The target is a bAvd-like domain-containing protein from Gammaproteobacteria.

Target sequence: MNQEDLQIRLKVEEMIHYGYAALRQFPKSEKHVLSAEIRQCMYRILRLVIVCNRRYYKKTTMQDLDSELDLLRSLVRLSKELGFLPFKQYEVWSRHNDQIGRYLGKWMQWMKQEAARRQAVSKGQGR

Starting minibinder sequence: QNVFKLFTSAQVLRYAREFARRVLAEEKGRPVTEPPTRKELAEFLSDPEMMENFRKYLREKAKQ

The two are predicted to dock like this:
């Protein structure tokens, strides 16, 4: 649990560092359009990781994080399709996002298994 | 064929939200004026079938 929490936050921070460098190469006209959308998405992901670590009730926050990561993947792909992002940088950024997704998937699976274990214990004691 | 290059990025993002709004109104029976949530937009943009339908929508827009 703590080890995976630290890993996902570190991977998000690494991804943001890469993403900022890539965004500097976008045309200046995108500063308030696509570049702004992507920056907002990346910071929402980081905030959601931090909030998720602090909450007792993680399910909704994890679902929001998963959705926000999917939105980021789509915006990065759109950036490549619009010609703002070279294919190699799209690949590298996508690998960062996929790695974050794998850590999130493990975290969500663990939470699902823990919830099921609690339900089985509760039913065995009270039902 | 990269239809997205016929539009500015602002147009593509606006039309994506507009198209998602229409699809959600038709499929879920909700008001056509209700904008998609960020989660709904993410689901829309990640679905290959929806993206192909969106490209068709953009091709029609380009004729106008």
């Amino acid at each position: 649990m703590n080890q995976e929490d630290l890993q996902i936050r570190l991977k998000v921070e690494e991804m943001i560092h890469y993403g900022y460098a890539a965004l500097r190469q976008f045309p200046k006209s995108e500063k308030h359009v696509l570049s702004a959308e992507i920056r907002q998405c990346m910071y929402r992901i980081l905030r959601l990781v931090i909030v998720c670590n602090r909450r007792y009730y993680k399910k909704t926050t994890m679902q929001d994080l998963d959705s926000e990561l999917d939105l980021l993947r789509s915006l990065v792909r759109l950036s490549k399709e619009l010609g703002f992002l070279p294919f190699k940088q799209y690949e590298v950024w996508s690998r960062h996002n996929d790695q974050i997704g794998r850590y999130l998937g493990k975290w969500m699976q663990w939470m699902k298994q823990e919830a099921a274990r609690r339900q089985a214990v509760s039913k065995g004691q009270g039902r | 064929q990269n239809v997205f290059k016929l539009f500015t990025s602002a147009q593509v993002l606006r039309y994506a939200r507009e198209f998602a709004r229409r699809v959600l109104a038709e499929e879920k029976g909700r008001p056509v004026t209700e904008p998609p949530t960020r989660k709904e937009l993410a689901e829309f943009l990640s679905d290959p079938e929806m993206m192909e339908n969106f490209r068709k929508y953009l091709r029609e827009k380009a004729k106008q």

All structures and binding outcomes here are computed predictions, and none has been measured in an experiment.

The first variant makes two mutations in the starting design, F4Y and L45I. Binder F4, in the N-terminal loop, rests against target L78 and E81. Binder L45, in helix 2, packs against target S74 and makes a backbone hydrogen bond to target R77. Predicted affinity decreases sharply. Y4 keeps the phenylalanine's contacts, while I45 stays on S74 but loses the hydrogen bond. Isoleucine branches close to the backbone and may sit less comfortably in this helix, though the tyrosine could also be responsible.

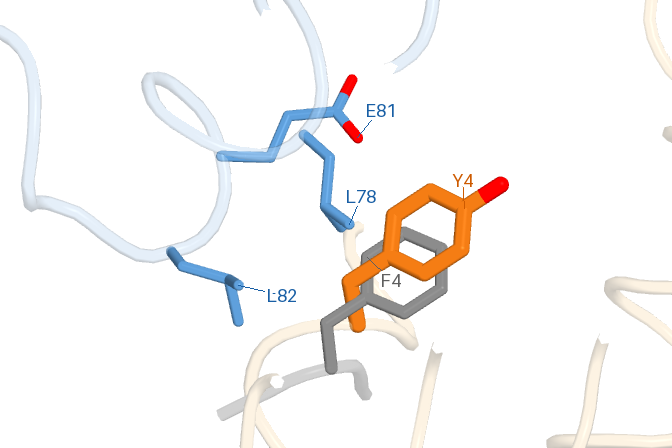
F4Y beside target L78, E81 and L82, with the old side chain in gray, the new one in orange and target residues in blue. Only one of the repeated predictions is pictured each time, with dashes for its possible hydrogen bonds; a bond that most other predictions lack is treated as absent in the text.

The next variant combines K5A, R17I, E18R and R22I. Loop residue K5 grazes target E81 and L82. In binder helix 1, R17 forms a salt bridge with target E37, while E18 and R22 have no stable partner on the target. This variant scores far below the starting design, and the model cannot place it with confidence. Isoleucine cannot pair with E37, which is one plausible cost among the four changes.

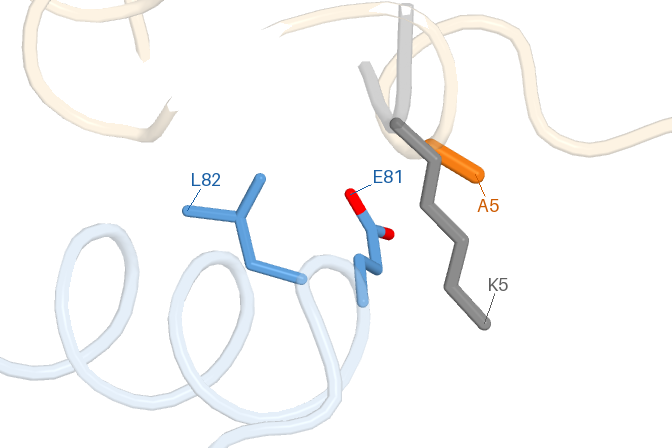
K5A near target E81 and L82.

F4Y is then paired with R17L, again altering the binder's contacts with target L78 and E81 and with target E37. The pair is expected to reduce affinity. Y4 now reaches target L82 as well, but L17 makes no lasting contact. The added packing may not make up for the lost salt bridge.

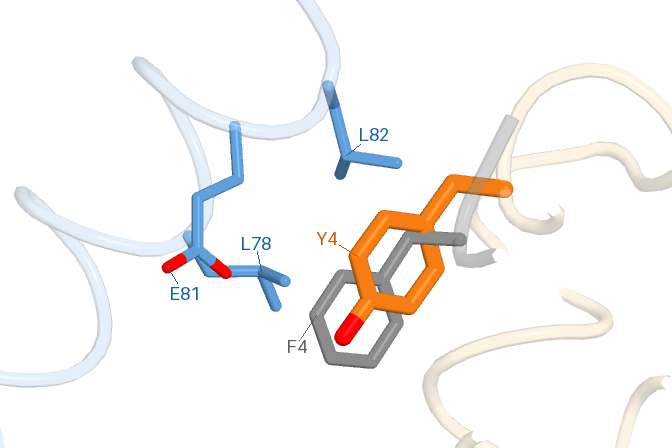
F4Y with target L78, E81 and L82.

K5L and E40D change the lysine that brushes target E81 and L82, along with a helix 2 glutamate that has no stable target contact. Predicted affinity increases, and this variant becomes the current lead. L5 packs against target L82, while D40 stays out of the interface. Elsewhere, binder K39 loosens from target S67 and binder A42 from target D70. A leucine suits a nonpolar neighbor better than a charged lysine does, so the new packing is the likelier source of the gain, although K5L is not tested alone.

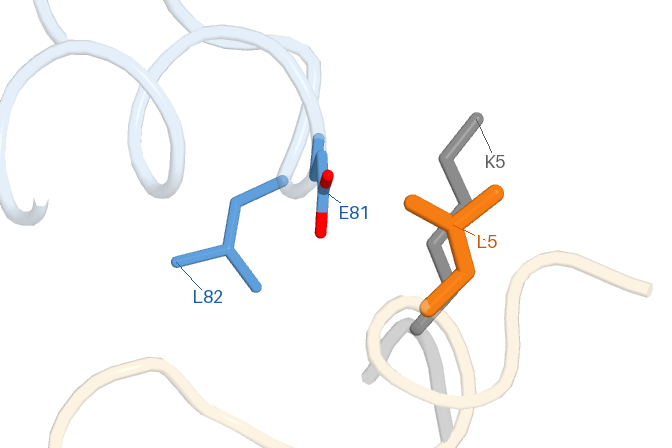
K5L next to target E81 and L82.

L5K and D40E undo those mutations, and come with T33S in a loop and F44L in helix 2. Of the four binder residues replaced, only L5 has a steady contact, with target L82. The variant scores below the current lead. K5 again only skims target E81 and L82, and the other three remain uninvolved, though binder K39 regains its packing on target S67. This fits a preference for leucine at position 5, without excluding effects on the binder's own fold.

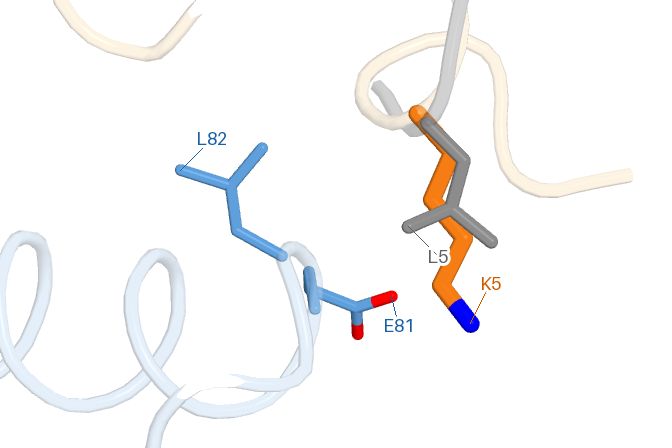
L5K next to target E81 and L82.

L13Y is a single mutation in helix 1, where the leucine lies in light contact with target V33, E37, L75 and L78. By the model, the variant is much less likely to bind, and it has no reliable docked position. The larger, rigid ring and its hydroxyl probably fit poorly in this mostly nonpolar patch. Even a lightly touching residue can have little room to grow.

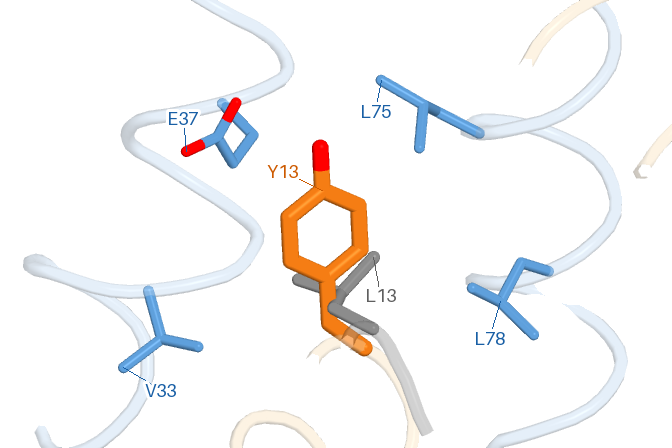
L13Y among target V33, E37, L75 and L78.

F7L and S9P alter a loop phenylalanine that grazes target L82 and a helix 1 serine that hydrogen-bonds to target E30. Together they are expected to hurt substantially, and the binder's placement becomes uncertain. Proline has neither a hydroxyl nor a backbone NH to donate to E30, which may explain the drop. The share due to F7L is unknown.

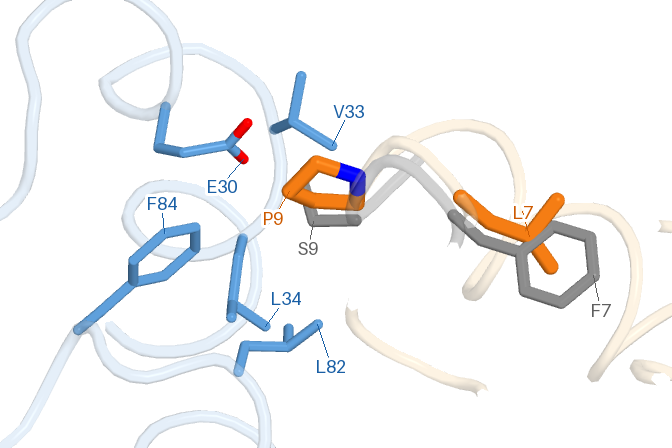
S9P and F7L with target E30, V33, L34, L82 and F84.

Another variant takes F7L, at the edge of target L82, together with R38W, K39R and A42M in helix 2. Binder R38 forms a salt bridge with target E68 and lies against target R44 despite their like charges. Binder K39 brushes target Q63 and S67, and binder A42 packs against target S67 and L71. Predicted affinity falls steeply, with no dependable model of the complex. Tryptophan cannot keep the salt bridge, and methionine may be too long for the space that alanine fills.

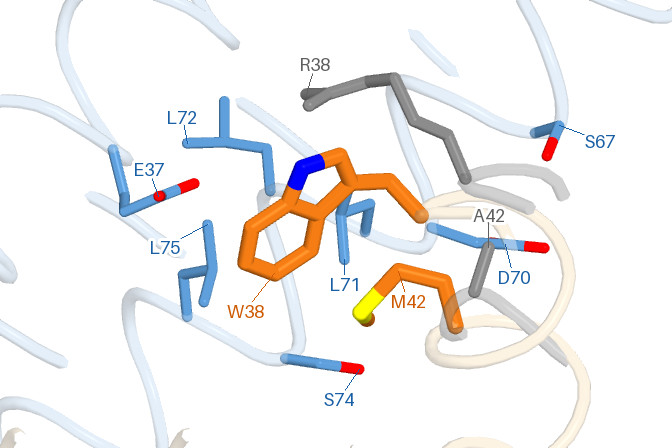
R38W and A42M, overlaid on the earlier design's pose, with target residues including S67, D70 and L71.

L41Q and L45K replace two helix 2 leucines. Binder L41 lightly touches target L71, and in the current lead binder L45 both packs against target S74 and makes a backbone hydrogen bond to it. The variant scores far below the current lead, and the model settles on no clear pose. Polar and charged side chains probably weaken the nonpolar face that this helix presents to the target.

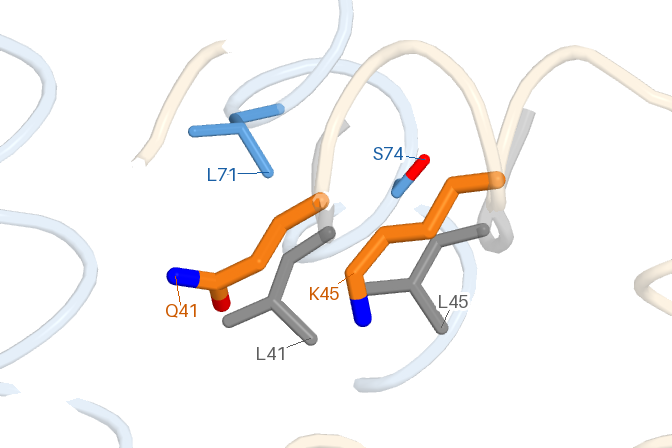
L45K and L41Q with target L71 and S74.

N2R and L45Q change the loop asparagine that hydrogen-bonds to the backbone of target E81 and the leucine on target S74. They are expected to reduce affinity greatly, and no trustworthy pose emerges. Arginine may be too long to reproduce the asparagine's bond, even with an acidic residue nearby, and glutamine may pack less well than leucine.

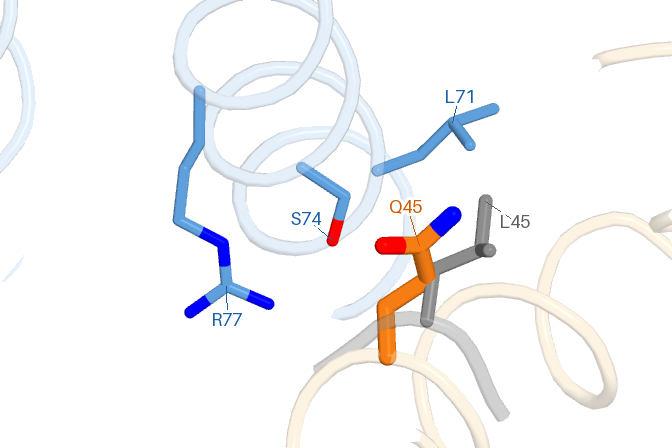
L45Q with target L71, S74 and R77.

R38W, L41Y, A42E and S46A all fall in helix 2. Binder R38 pairs with target E68 beside target R44, and binder A42 sits against target S67 and L71. Binder L41 and S46 make glancing contact with target L71 and S74, respectively. The model finds this variant far less likely to bind and cannot dock it convincingly. Plausible costs include the lost salt bridge, crowding by two aromatic rings and a negative charge pressed against L71.

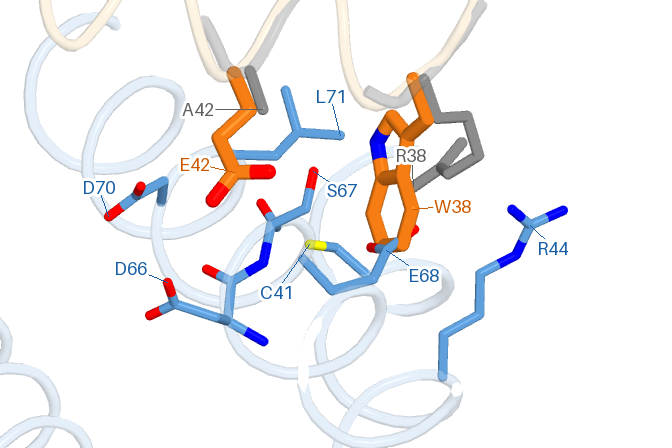
R38W and A42E, overlaid on the earlier design's pose, with target residues including R44, S67, E68 and L71.

N2S, V12L, R38K and L41I each keep the general character of the side chain. Binder N2 bonds to the backbone of target E81, V12 in helix 1 packs against target L78, R38 meets target E68 and R44, and L41 grazes target L71. Predicted affinity decreases greatly, and the binding mode is unresolved. Shape and reach seem to matter at one or more of these sites. Lysine, for instance, keeps arginine's charge but lacks its flat, multiply bonding tip.

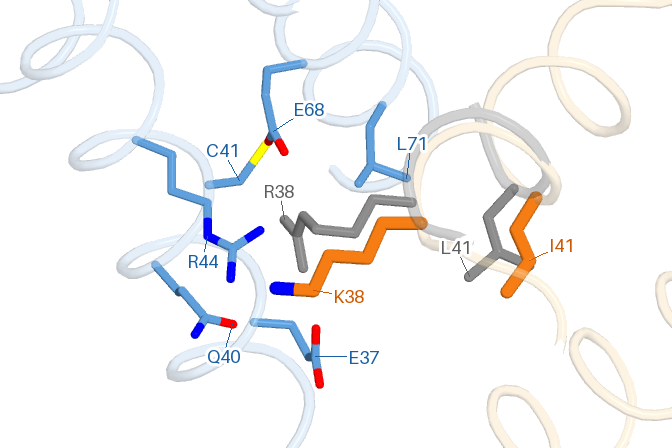
R38K and L41I, overlaid on the earlier design's pose, with target residues including R44, E68 and L71.

R55G removes a helix 3 side chain that only just reaches target E81. The mutation is expected to hurt. G55 has no stable contact with the target, so a weak attraction to E81 may be lost. Glycine also tends to destabilize helices.

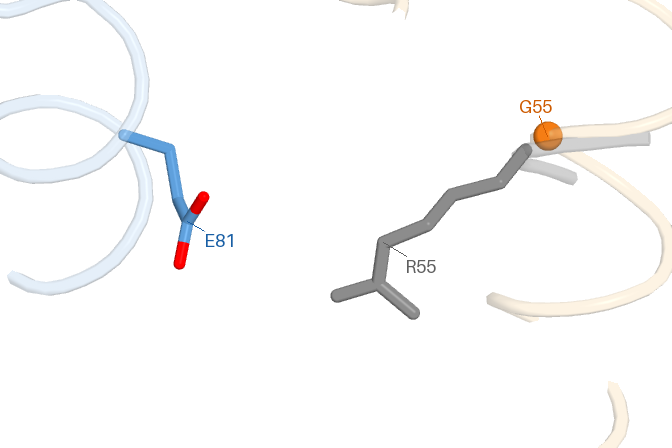
R55G near target E81.

F4L shrinks the loop residue that lies against target L78 and E81. This variant scores above the current lead and takes its place. L4 still packs against E81 but no longer against L78, so the contacts do not explain the gain. A smaller side chain may let the loop settle more easily, which would also fit the lower ranking of both Y4 variants.

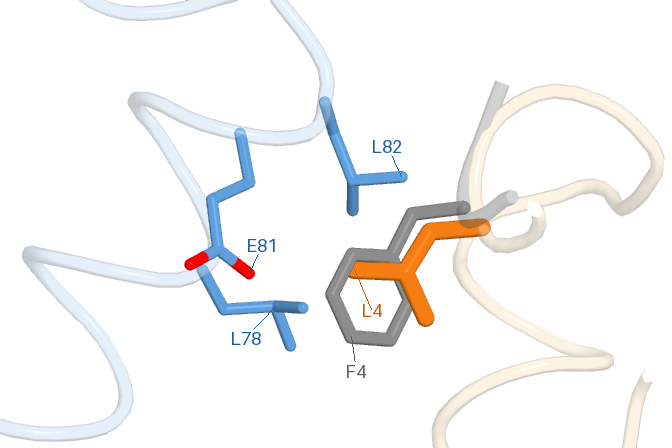
F4L with target L78, E81 and L82.

Q11E and F19A in helix 1 come with E49K and N53K in helix 3. None of these binder residues has a steady target contact. The set is expected to enhance affinity, and it is carried forward as the current lead. The new side chains also stay clear of the target. However, binder L41 now packs against target L71, while binder V12 loses its packing on target L78 and binder L45 its backbone bond to target S74. The effect is probably indirect, through helix arrangement or overall charge, and cannot be assigned to one mutation.

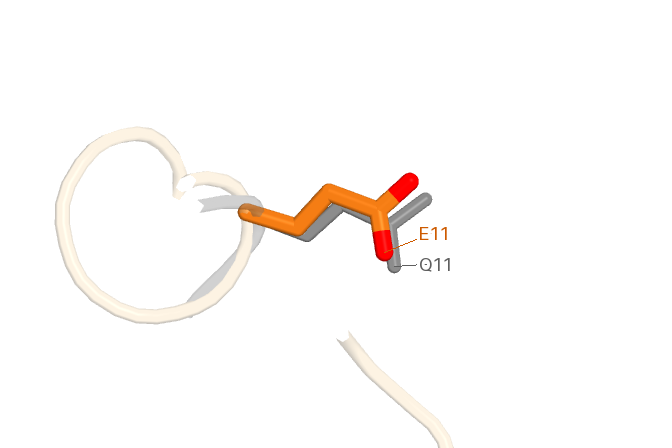
Q11E, with no target residue close enough to be drawn.

S9N, K39M, L45Y and M51A span all three binder helices. S9 hydrogen-bonds to target E30, and K39 brushes target S67. L45 packs against target S74 with a backbone bond to target R77, and M51 lightly touches target R77 and L78. The variant scores far below the current lead and has no well-defined pose. Asparagine may miss the geometry of the serine's bond, and tyrosine may be too bulky at position 45.

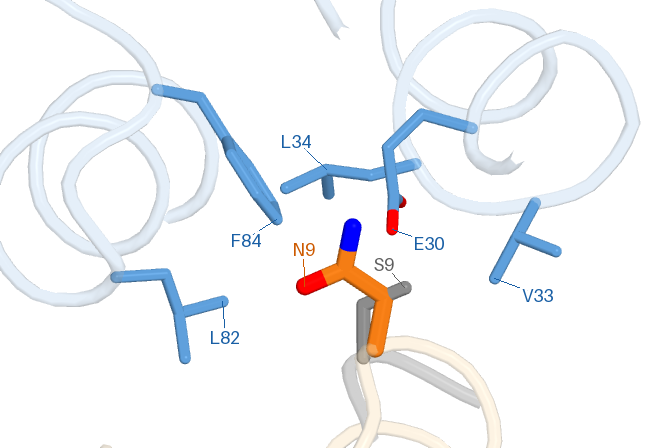
S9N, overlaid on the earlier design's pose, with target E30, V33, L34, L82 and F84.

The best design overall carries F4L, K5L, Q11E, F19A, E40D, E49K and N53K. It scores far above the starting design, and its interface is predicted with confidence.

Final sequence: QNVLLLFTSAEVLRYAREAARRVLAEEKGRPVTEPPTRKDLAEFLSDPKMMEKFRKYLREKAKQ

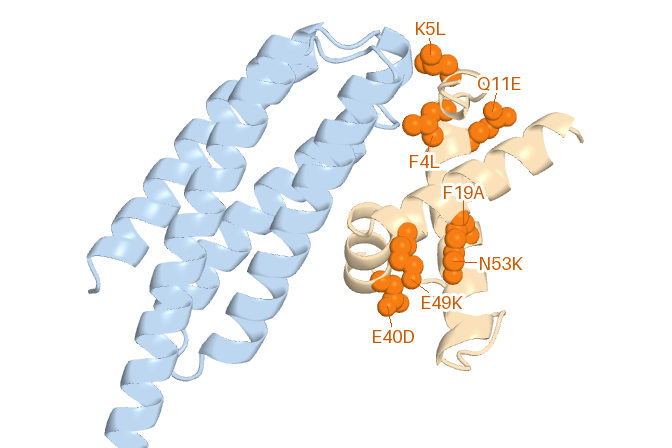
The final complex, with the target in pale blue, the binder in pale orange and side chains that differ from the start as orange spheres.

Against this target, the predictions favor compact nonpolar side chains supported by a few polar anchors. In the binder's N-terminal loop, they favor L4 against target E81, L5 against target L82, and N2 bonded to the E81 backbone. Helix 1 contributes S9, bonded to target E30, and L13, which packs against target L34 in the final design. Helix 2 pairs R38 with target E68, sets L41 and the small A42 against target L71, and places L45 on target S74 with a backbone bond to target R77.

The clearest mutations to avoid are L13Y and R55G, each of which lowers predicted affinity alone. Every variant that changes binder N2, F7, S9, R17, R38, L41, A42 or L45 also scores lower, though always with other mutations present. The predictions therefore favor keeping these residues, and especially keeping bulky rings and polar substitutions off the nonpolar face of helix 2.